Biochemist: The starting design is a nanobody against a methyltransferase type 11 domain-containing protein from flowering plants (Mesangiospermae).

The target, possibly a single domain: MVQSLVISFDVSVSQRLPFFDNTLDIVHSMHVLSNWIPDAMLEFTLYDIYRVLRPGGLFWLDRFFCLGSQLNQTYVPMLDRVGFRNLRWNAGMKLERGIDKNEWYFSALLEKPMT

The nanobody, numbered sequentially along its chain: QVQLQESGGGLVQAGGSLRLSCAASGSIENVIMITWYRQAPGKQREWVATMPSDGDLFYASSVEGRFTLSRDNAKNTVYLQMNSLKPEDTAVYYCNLITRTAKYWGQGTQVTVSS

In silico complex, binder last:
């Protein structure tokens, strides 16, 4: 049995997802995670996503908002610490706003390792 | 119940091309994620490419620029066009479809690239 989950971000980011460990084949986070979330809360949410995925399950991080410089400095290491295998990051949409015009929506496909 | 059949594999010289097909017995318009994996003897399954229901396509770095995903909803078929094939691409290729309620696998098609 396969379930997919789209996570809608609001104040519930700090709450555990209502699924048992190793239950889901896909978690899809569409336009709900960003650099506006404090790092500790984001890491907790990512760890909880990892918990609910089956081994080999996929985390589709869609339209993740951050500064371009933050991706490799903060978020790739954070996902690595949680345990995700980085399958692919795509440079998505660069926003032509802000002082430095360095705002992006990125997307990624990550995997909970089989073992 | 959806059944998948891969086809289009075979023996090809390095530098050649193949097009793999993954034909579904039912509509693929409700599929959340279409993924190709490959597995060589004695190795772990390797992620190759993913087509989400919307958004960008994802390709493994080892195949990007050489492989292209596409779909034909009228024929309920997904394609993997493989160009500039290398001996390292030798594997059994598996198509995977994930819906909200189920995950489906094909039986695989062998691709062999000789030097």
């Amino acid at each position: 049995m396969v379930q997919s989950l789209v996570i809608s971000f609001d104040v519930s980011v700090s709450q555990r997802l209502p699924f048992f460990d190793n239950t889901l084949d896909i978690v899809h986070s569409m336009h709900v995670l960003s650099n506006w979330i404090p790092d500790a809360m984001l890491e907790f949410t990512l760890y909880d996503i990892y918990r609910v995925l089956r081994p080999g399950g996929l985390f589709w991080l869609d339209r993740f908002f951050c500064l371009g410089s933050q991706l490799n400095q903060t978020y790739v290491p954070m996902l690595d610490r949680v345990g995700f295998r980085n399958l692919r990051w795509n440079a998505g949409m660069k926003l032509e706003r802000g002082i430095d015009k360095n705002e992006w929506y990125f997307s990624a496909l990550l995997e909970k390792p089989m073992t | 119940q959806v059944q998948l059949q891969e086809s289009g594999g075979g023996l090809v010289q390095a530098g050649g091309s193949l097009r793999l097909s993954c034909a579904a017995s039912g509509s693929i318009e409700n599929v959340i994620m279409i993924t190709w994996y490959r597995q060589a003897p004695g190795k772990q399954r390797e992620w190759v490419a993913t087509m989400p229901s919307d958004g960008d396509l994802f390709y493994a770095s080892s195949v990007e620029g050489r492989f292209t995903l596409s779909r034909d909803n009228a024929k309920n078929t997904v394609y993997l066009q493989m160009n500039s094939l290398k001996p390292e691409d030798t594997a059994v290729y598996y198509c995977n479809l994930i819906t909200r309620t189920a995950k489906y696998w094909g039986q695989g098609t062998q691709v062999t690239v000789s030097s």

How does it sit?

Structural biologist: It lies across the target's strands. Met33 in CDR1, Pro52 and Phe58 in CDR2, and framework Trp47 and Thr50 cover a patch around target Trp60 and Leu109. In CDR3, Ile98 meets target Ile26. Binder Glu64 and Lys103 form salt bridges with target Arg88 and Asp25, respectively. All structures and outcomes here are computed predictions, untested by experiment.

Biochemist: The first step is Thr35Phe, at a CDR1 residue that grazes target Leu58. What happens?

Structural biologist: It is predicted to impair binding severely, and no reliable pose emerges. There is probably too little room for a ring where the small threonine sits.

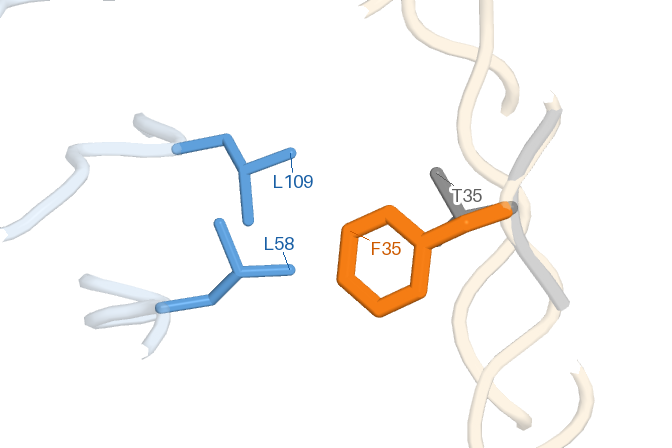
Thr35Phe is overlaid on the earlier pose near target Leu58 and Leu109, with the old side chain gray, the new one orange and target residues blue. In every panel, a dashed line is a polar contact in that particular model; the text goes by what most predictions agree on, which may be fewer bonds.

Biochemist: What about Met33Val + Arg100Pro + Ala102Ser? Met33 rests on target Ile26, Trp60 and Leu109, while the CDR3 pair brush the target's N-terminal segment.

Structural biologist: Computed binding goes down sharply, leaving no trustworthy arrangement. Valine may fall short of the hydrophobic patch, or proline may distort CDR3; the effects can't be separated.

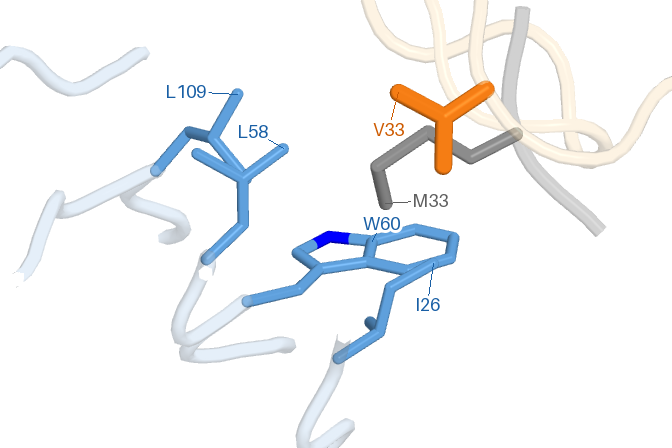
Met33Val is shown with target Ile26, Leu58, Trp60 and Leu109.

Biochemist: Phe58 lies against target Trp60, Arg88, Asn90, Ser107, Ala108 and Leu109. How does Phe58Leu fare?

Structural biologist: It is a far poorer predicted binder, with no dependable placement. Leucine keeps the hydrophobic character, so its shorter, branched shape may be what suits this broad surface badly.

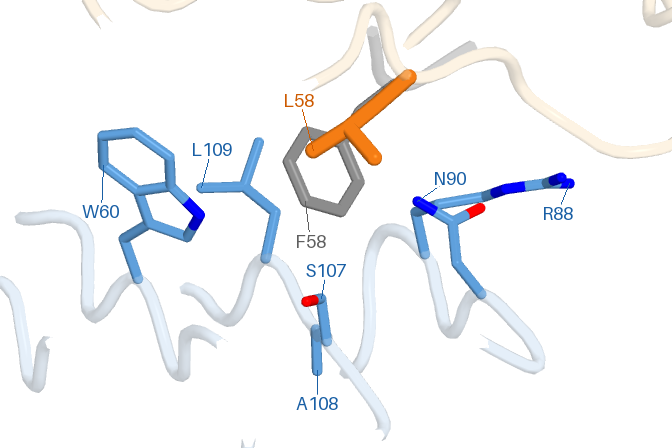
Phe58Leu appears among target Trp60, Arg88, Asn90, Ser107, Ala108 and Leu109.

Biochemist: And Pro52Leu, where proline leans on target Trp60?

Structural biologist: That is predicted to destabilize the complex greatly, and the pose becomes uncertain. The larger side chain may crowd the tryptophan. The starting design remains the incumbent, the best so far.

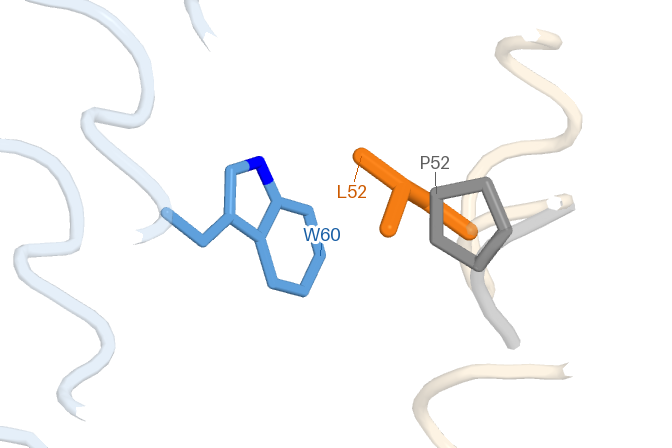
Pro52Leu is shown beside target Trp60.

Biochemist: Next is Glu29Ser + Pro52Thr + Lys103Arg. Glu29 in CDR1 has no lasting contact, Pro52 touches target Trp60, and Lys103 meets target Val2 and pairs with Asp25.

Structural biologist: The combination is predicted to improve binding and becomes the incumbent. Ser29 stays free, and Thr52 keeps the Trp60 contact. Arg103 gives up Val2 and the salt bridge, but rests on Asp25 and hydrogen-bonds to the target's Gly56 backbone. Binder Tyr59 gains a backbone hydrogen bond to target Arg88, while Phe58 leaves Trp60. The new bonds may help, though no substitution can be credited alone.

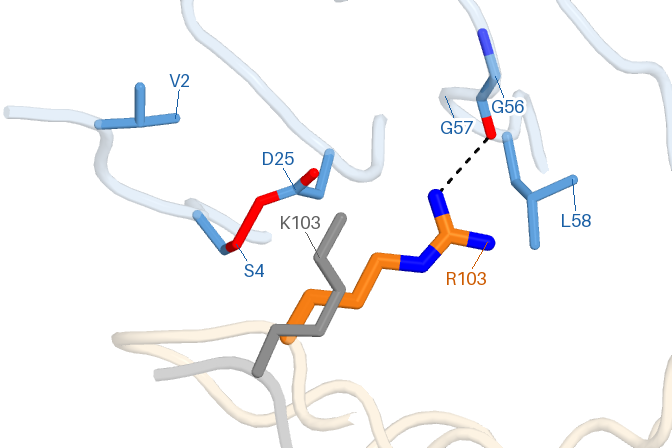
Lys103Arg is shown with target Val2, Asp25 and Gly56.

Biochemist: Then Asp56Ser + Phe58Met + Thr101Ala? Binder Asp56 sits near the like-charged target Asp62, Phe58 covers the strands around Leu109, and Thr101 skims target Gln3 and Ser4.

Structural biologist: Computed binding is about unchanged, so the incumbent stays. Ser56 has no steady partner, Ala101 grazes target Val2, and Met58 keeps only Arg88 and Leu109. Binder Leu57 loses its backbone hydrogen bond to target Asn90. Relief of charge repulsion might offset those losses, and flexible methionine may fit where leucine does not.

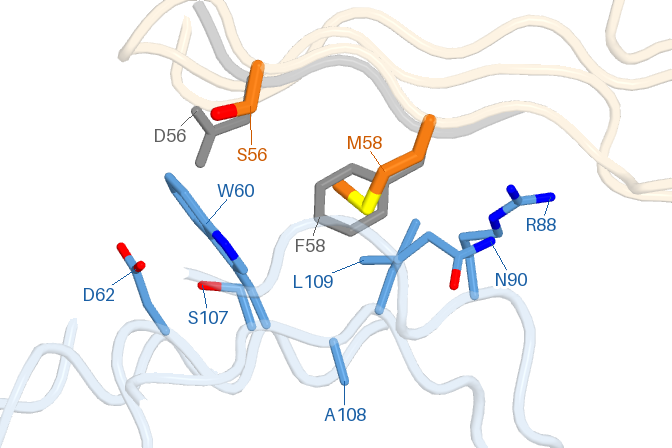
Phe58Met and Asp56Ser appear with target Asp62, Arg88, Asn90 and Leu109.

Biochemist: What of Leu57Thr, at that CDR2 residue whose backbone bonds to target Asn90?

Structural biologist: Predicted binding holds level, and the substitution isn't kept. Threonine makes the same bond, as one might expect of a main-chain interaction.

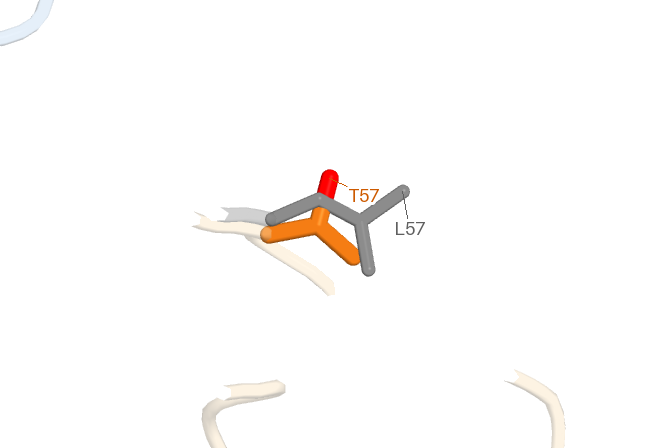
Leu57Thr is shown with no target residue close enough to draw.

Biochemist: Arg103 contacts target Asp25 and the Gly56 backbone. What does Arg103Asp do?

Structural biologist: It is predicted to diminish binding drastically, with no convincing pose. Aspartate is short, cannot donate the hydrogen bond and would bring negative charge toward Asp25, any of which could matter.

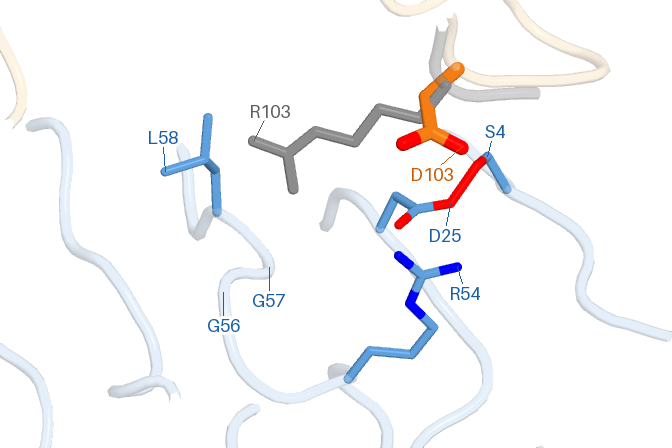
Arg103Asp is overlaid on the earlier pose near target Asp25 and Gly56.

Biochemist: Next door, Ala102 only just reaches target Ser4. How about Ala102Gly?

Structural biologist: Computed binding goes up, and the glycine joins the incumbent. It makes only a glancing contact with target Asp25, which doesn't explain the gain. Extra backbone freedom may let CDR3 settle more comfortably.

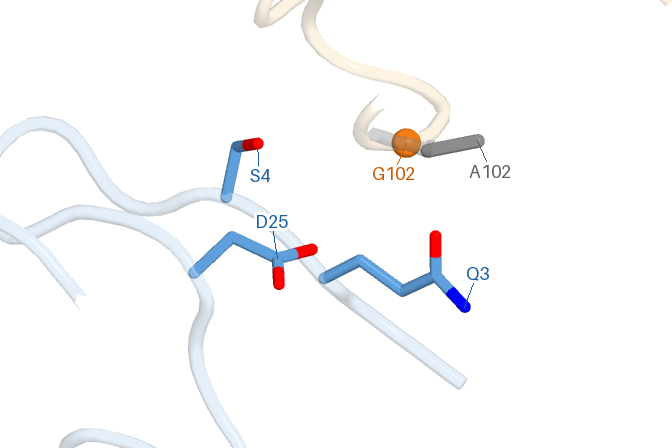
Ala102Gly is shown with target Gln3, Ser4 and Asp25.

Biochemist: Now Thr52Gly + Phe58Arg + Tyr59Pro, all in CDR2. Thr52 touches target Trp60, Phe58 spans the strands, and Tyr59 lightly contacts target Arg88.

Structural biologist: This is a much poorer predicted binder, and it finds no reliable position. Glycine removes a packing side chain, arginine brings positive charge near Arg88, and proline eliminates a backbone amide hydrogen. Any of them could be responsible.

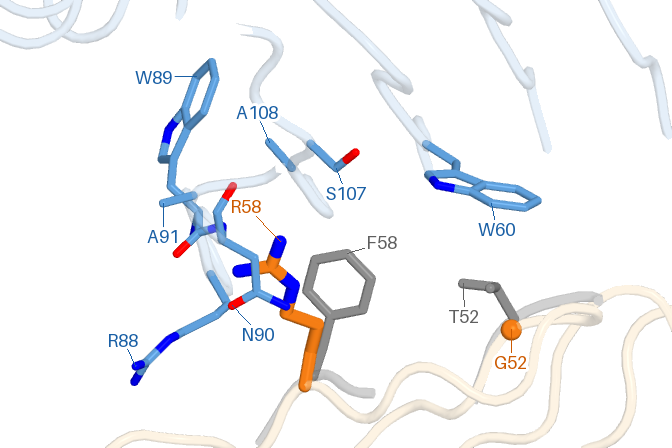
Phe58Arg and Thr52Gly are overlaid on the earlier pose near target Trp60, Arg88 and Asn90.

Biochemist: In CDR2, Asp54 rests on target Trp60, close to the negative charge of target Asp62. What comes of Asp54Asn?

Structural biologist: It is predicted to impair binding, so aspartate stays. Asparagine keeps the Trp60 contact and hydrogen-bonds to Asp62. That looks favorable, and the contacts don't account for the decline.

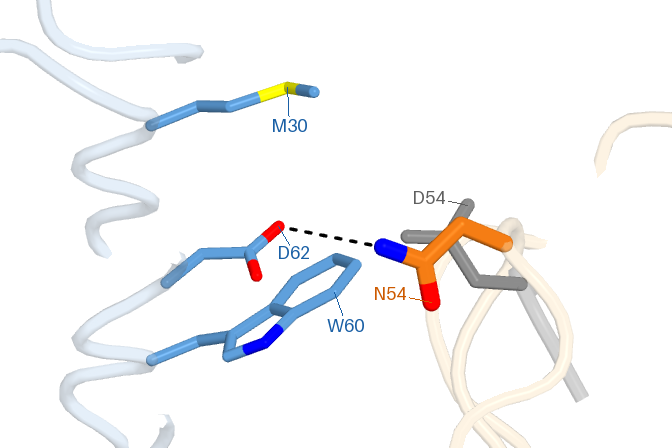
Asp54Asn appears with target Met30, Trp60 and Asp62.

Biochemist: And Arg103Ser, again replacing the side chain that reaches target Asp25 and Gly56?

Structural biologist: Computed binding goes down steeply, and the placement is unresolved. Serine is neutral, so repulsion alone is unlikely to explain the aspartate result. The position seems to need length, positive charge or both.

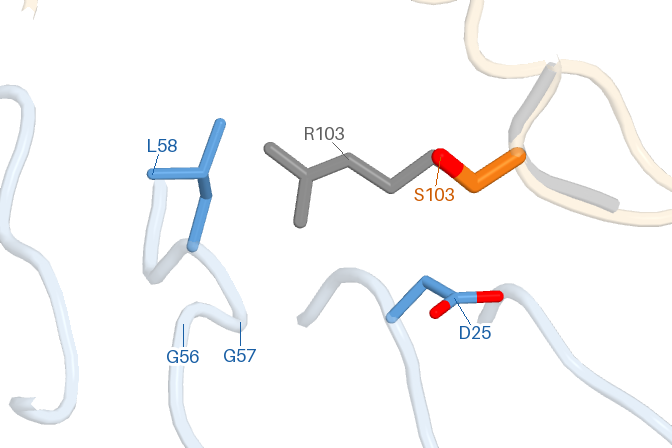
Arg103Ser is overlaid on the earlier pose near target Asp25 and Gly56.

Biochemist: What about Asp54Val, at the residue beside target Trp60 and Asp62?

Structural biologist: Predicted binding hardly moves, and the incumbent stands. Valine still touches Trp60 and removes the like-charge pairing. With asparagine also bringing no gain, that repulsion appears to cost little.

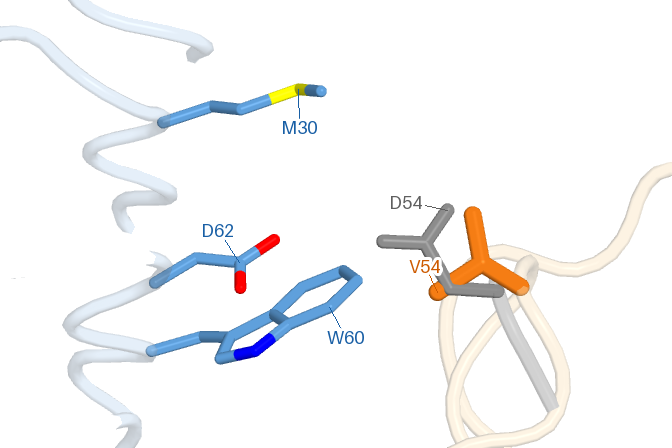
Asp54Val appears with target Met30, Trp60 and Asp62.

Biochemist: Binder Asp56 also lies near target Asp62. What does Asp56Glu give?

Structural biologist: It is predicted to stabilize the complex and is carried forward. Glutamate remains near Asp62 but now hydrogen-bonds to target Asn90 and Ser107. The extra methylene probably brings the carboxylate within reach of them, outweighing the repulsion.

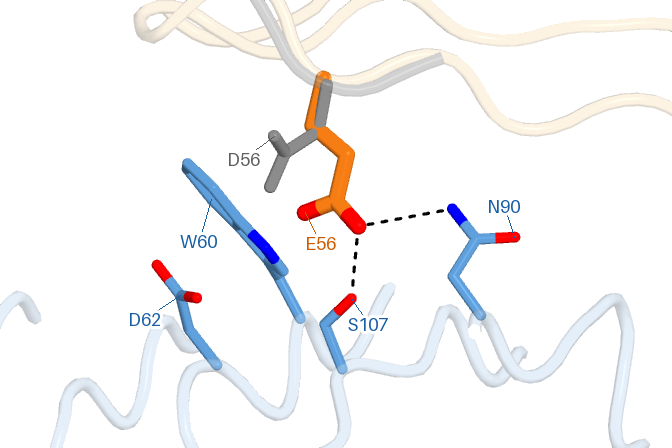
Asp56Glu is shown with target Trp60, Asp62, Asn90 and Ser107.

Biochemist: In CDR3, Ile98 sits against target Ile26. How does Ile98Glu do?

Structural biologist: Computed binding goes down a long way. Glutamate still touches Ile26, as binder Ile32 now does, and Arg103 trades its packing on target Asp25 for a salt bridge. However, Tyr59 and Thr99 lose their backbone hydrogen bonds to target Arg88 and Ser4, respectively. A charge against a hydrophobic residue is probably costly and may shift the whole interface.

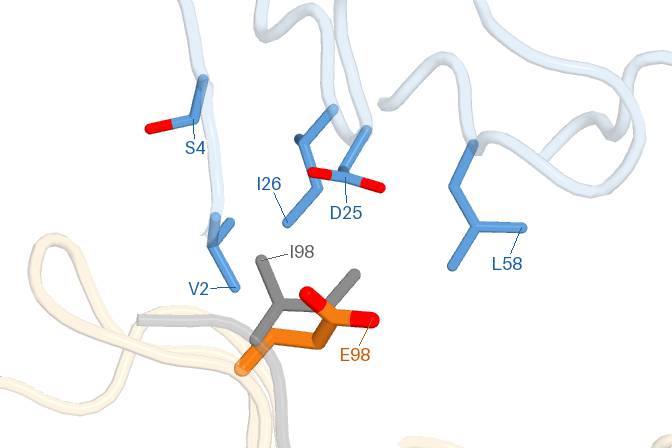
Ile98Glu is shown with target Ser4, Asp25, Ile26 and Leu58.

Biochemist: Then Tyr59Lys + Arg100Lys + Arg103Thr? Tyr59 has that backbone bond to target Arg88, Arg100 skims target Ser4, and Arg103 engages target Asp25 and Gly56.

Structural biologist: Together they are predicted to diminish binding heavily. Only faint contacts remain at these positions: Lys59 with Arg88, Lys100 with target Met1 and Val2, and Thr103 with Val2. Thr99 also loses its bond to Ser4. Losing Arg103 is a likely cause, given the single substitutions there, but the others may contribute.

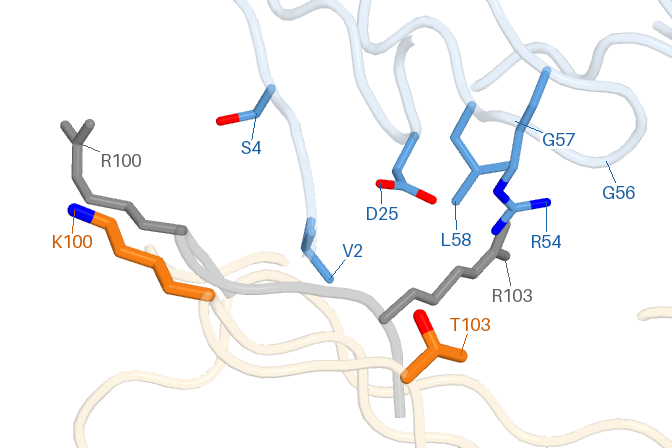
Arg103Thr and Arg100Lys appear with target Val2, Ser4, Asp25 and Gly56.

Biochemist: What about Arg100Gln by itself, where arginine just brushes target Ser4?

Structural biologist: There is no appreciable change in computed binding, and arginine is retained. Glutamine brushes Ser4 too, suggesting that this positive charge contributes little.

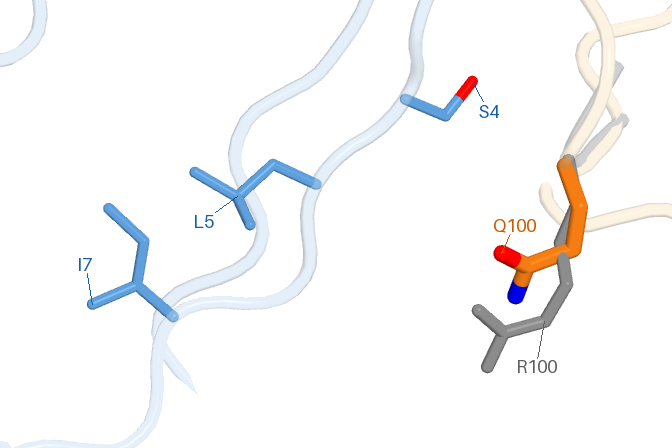
Arg100Gln is shown with target Ser4, Leu5 and Ile7.

Biochemist: Next is Met33Phe + Thr52Pro + Gly102Ala. Met33 covers target Ile26, Trp60 and Leu109, Thr52 touches Trp60, and in this incumbent Gly102 has a backbone hydrogen bond to target Ser4.

Structural biologist: The set is predicted to destabilize the complex substantially. Phe33 adds target Leu58 to its contacts, Pro52 keeps Trp60, and Phe58 regains it, while Asp54 moves away from Trp60 and Asp62. Ala102 and Thr99 lack the bonds to Ser4, although Thr101 gains one between backbones. The ring may be too bulky, but restoring alanine also undoes an earlier gain, so the cause is uncertain.

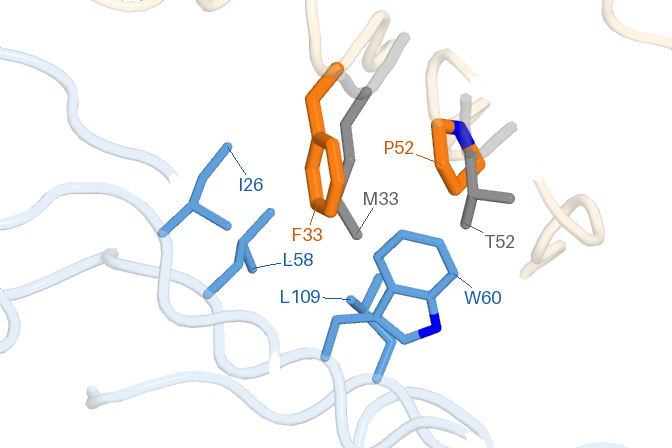
Met33Phe and Thr52Pro appear with target Ile26, Leu58, Trp60 and Leu109.

Biochemist: And Ile98Met, back at the contact with target Ile26?

Structural biologist: It is a poorer predicted binder, though the drop is smaller than with glutamate. Methionine still touches Ile26, so the contacts offer no clear explanation. The stiffer, branched isoleucine may simply fit more snugly.

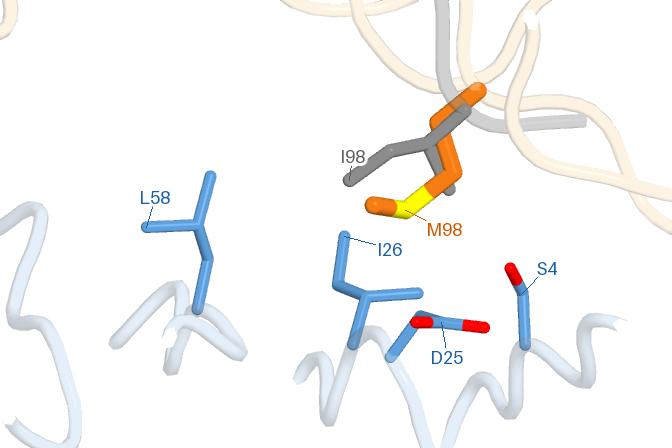
Ile98Met is shown with target Ser4, Asp25, Ile26 and Leu58.

Biochemist: Which design comes out best overall?

Structural biologist: The one carrying Glu29Ser + Pro52Thr + Asp56Glu + Ala102Gly + Lys103Arg. It is a far better predicted binder than the starting design, and its interface is modelled with confidence.

Its sequence is: QVQLQESGGGLVQAGGSLRLSCAASGSISNVIMITWYRQAPGKQREWVATMTSDGELFYASSVEGRFTLSRDNAKNTVYLQMNSLKPEDTAVYYCNLITRTGRYWGQGTQVTVSS

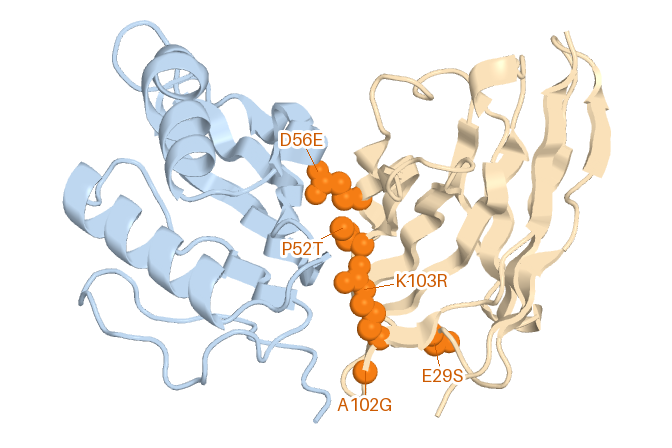
The final complex shows the target in pale blue and the binder in pale orange, with side chains that differ from the start as orange spheres.

Biochemist: So what does this target want from a binder?

Structural biologist: The predictions favor hydrophobic cover for target Ile26, Trp60 and Leu109, with shapes that fit closely. On the binder, that means Met33, Trp47, a broad Phe58 and a branched Ile98, supported by Thr50 and a compact residue such as threonine at 52.

Around that core, they favor polar side chains with enough reach: Glu56 for target Asn90 and Ser107, Glu64 for target Arg88, and Arg103 for target Asp25 and the Gly56 backbone. Glycine is preferred at 102. Backbone hydrogen bonds from binder residues 57, 59, 99 and 102 complete the interface, while 57 tolerates threonine and 100 tolerates glutamine.

They argue against a bulky ring at 35, leucine at 52 or 58, glutamate or methionine at 98, and short or acidic side chains at 103. Neutralizing Asp54 brings no predicted gain, so a like-charge pair near target Asp62 is not by itself a reason to change a residue.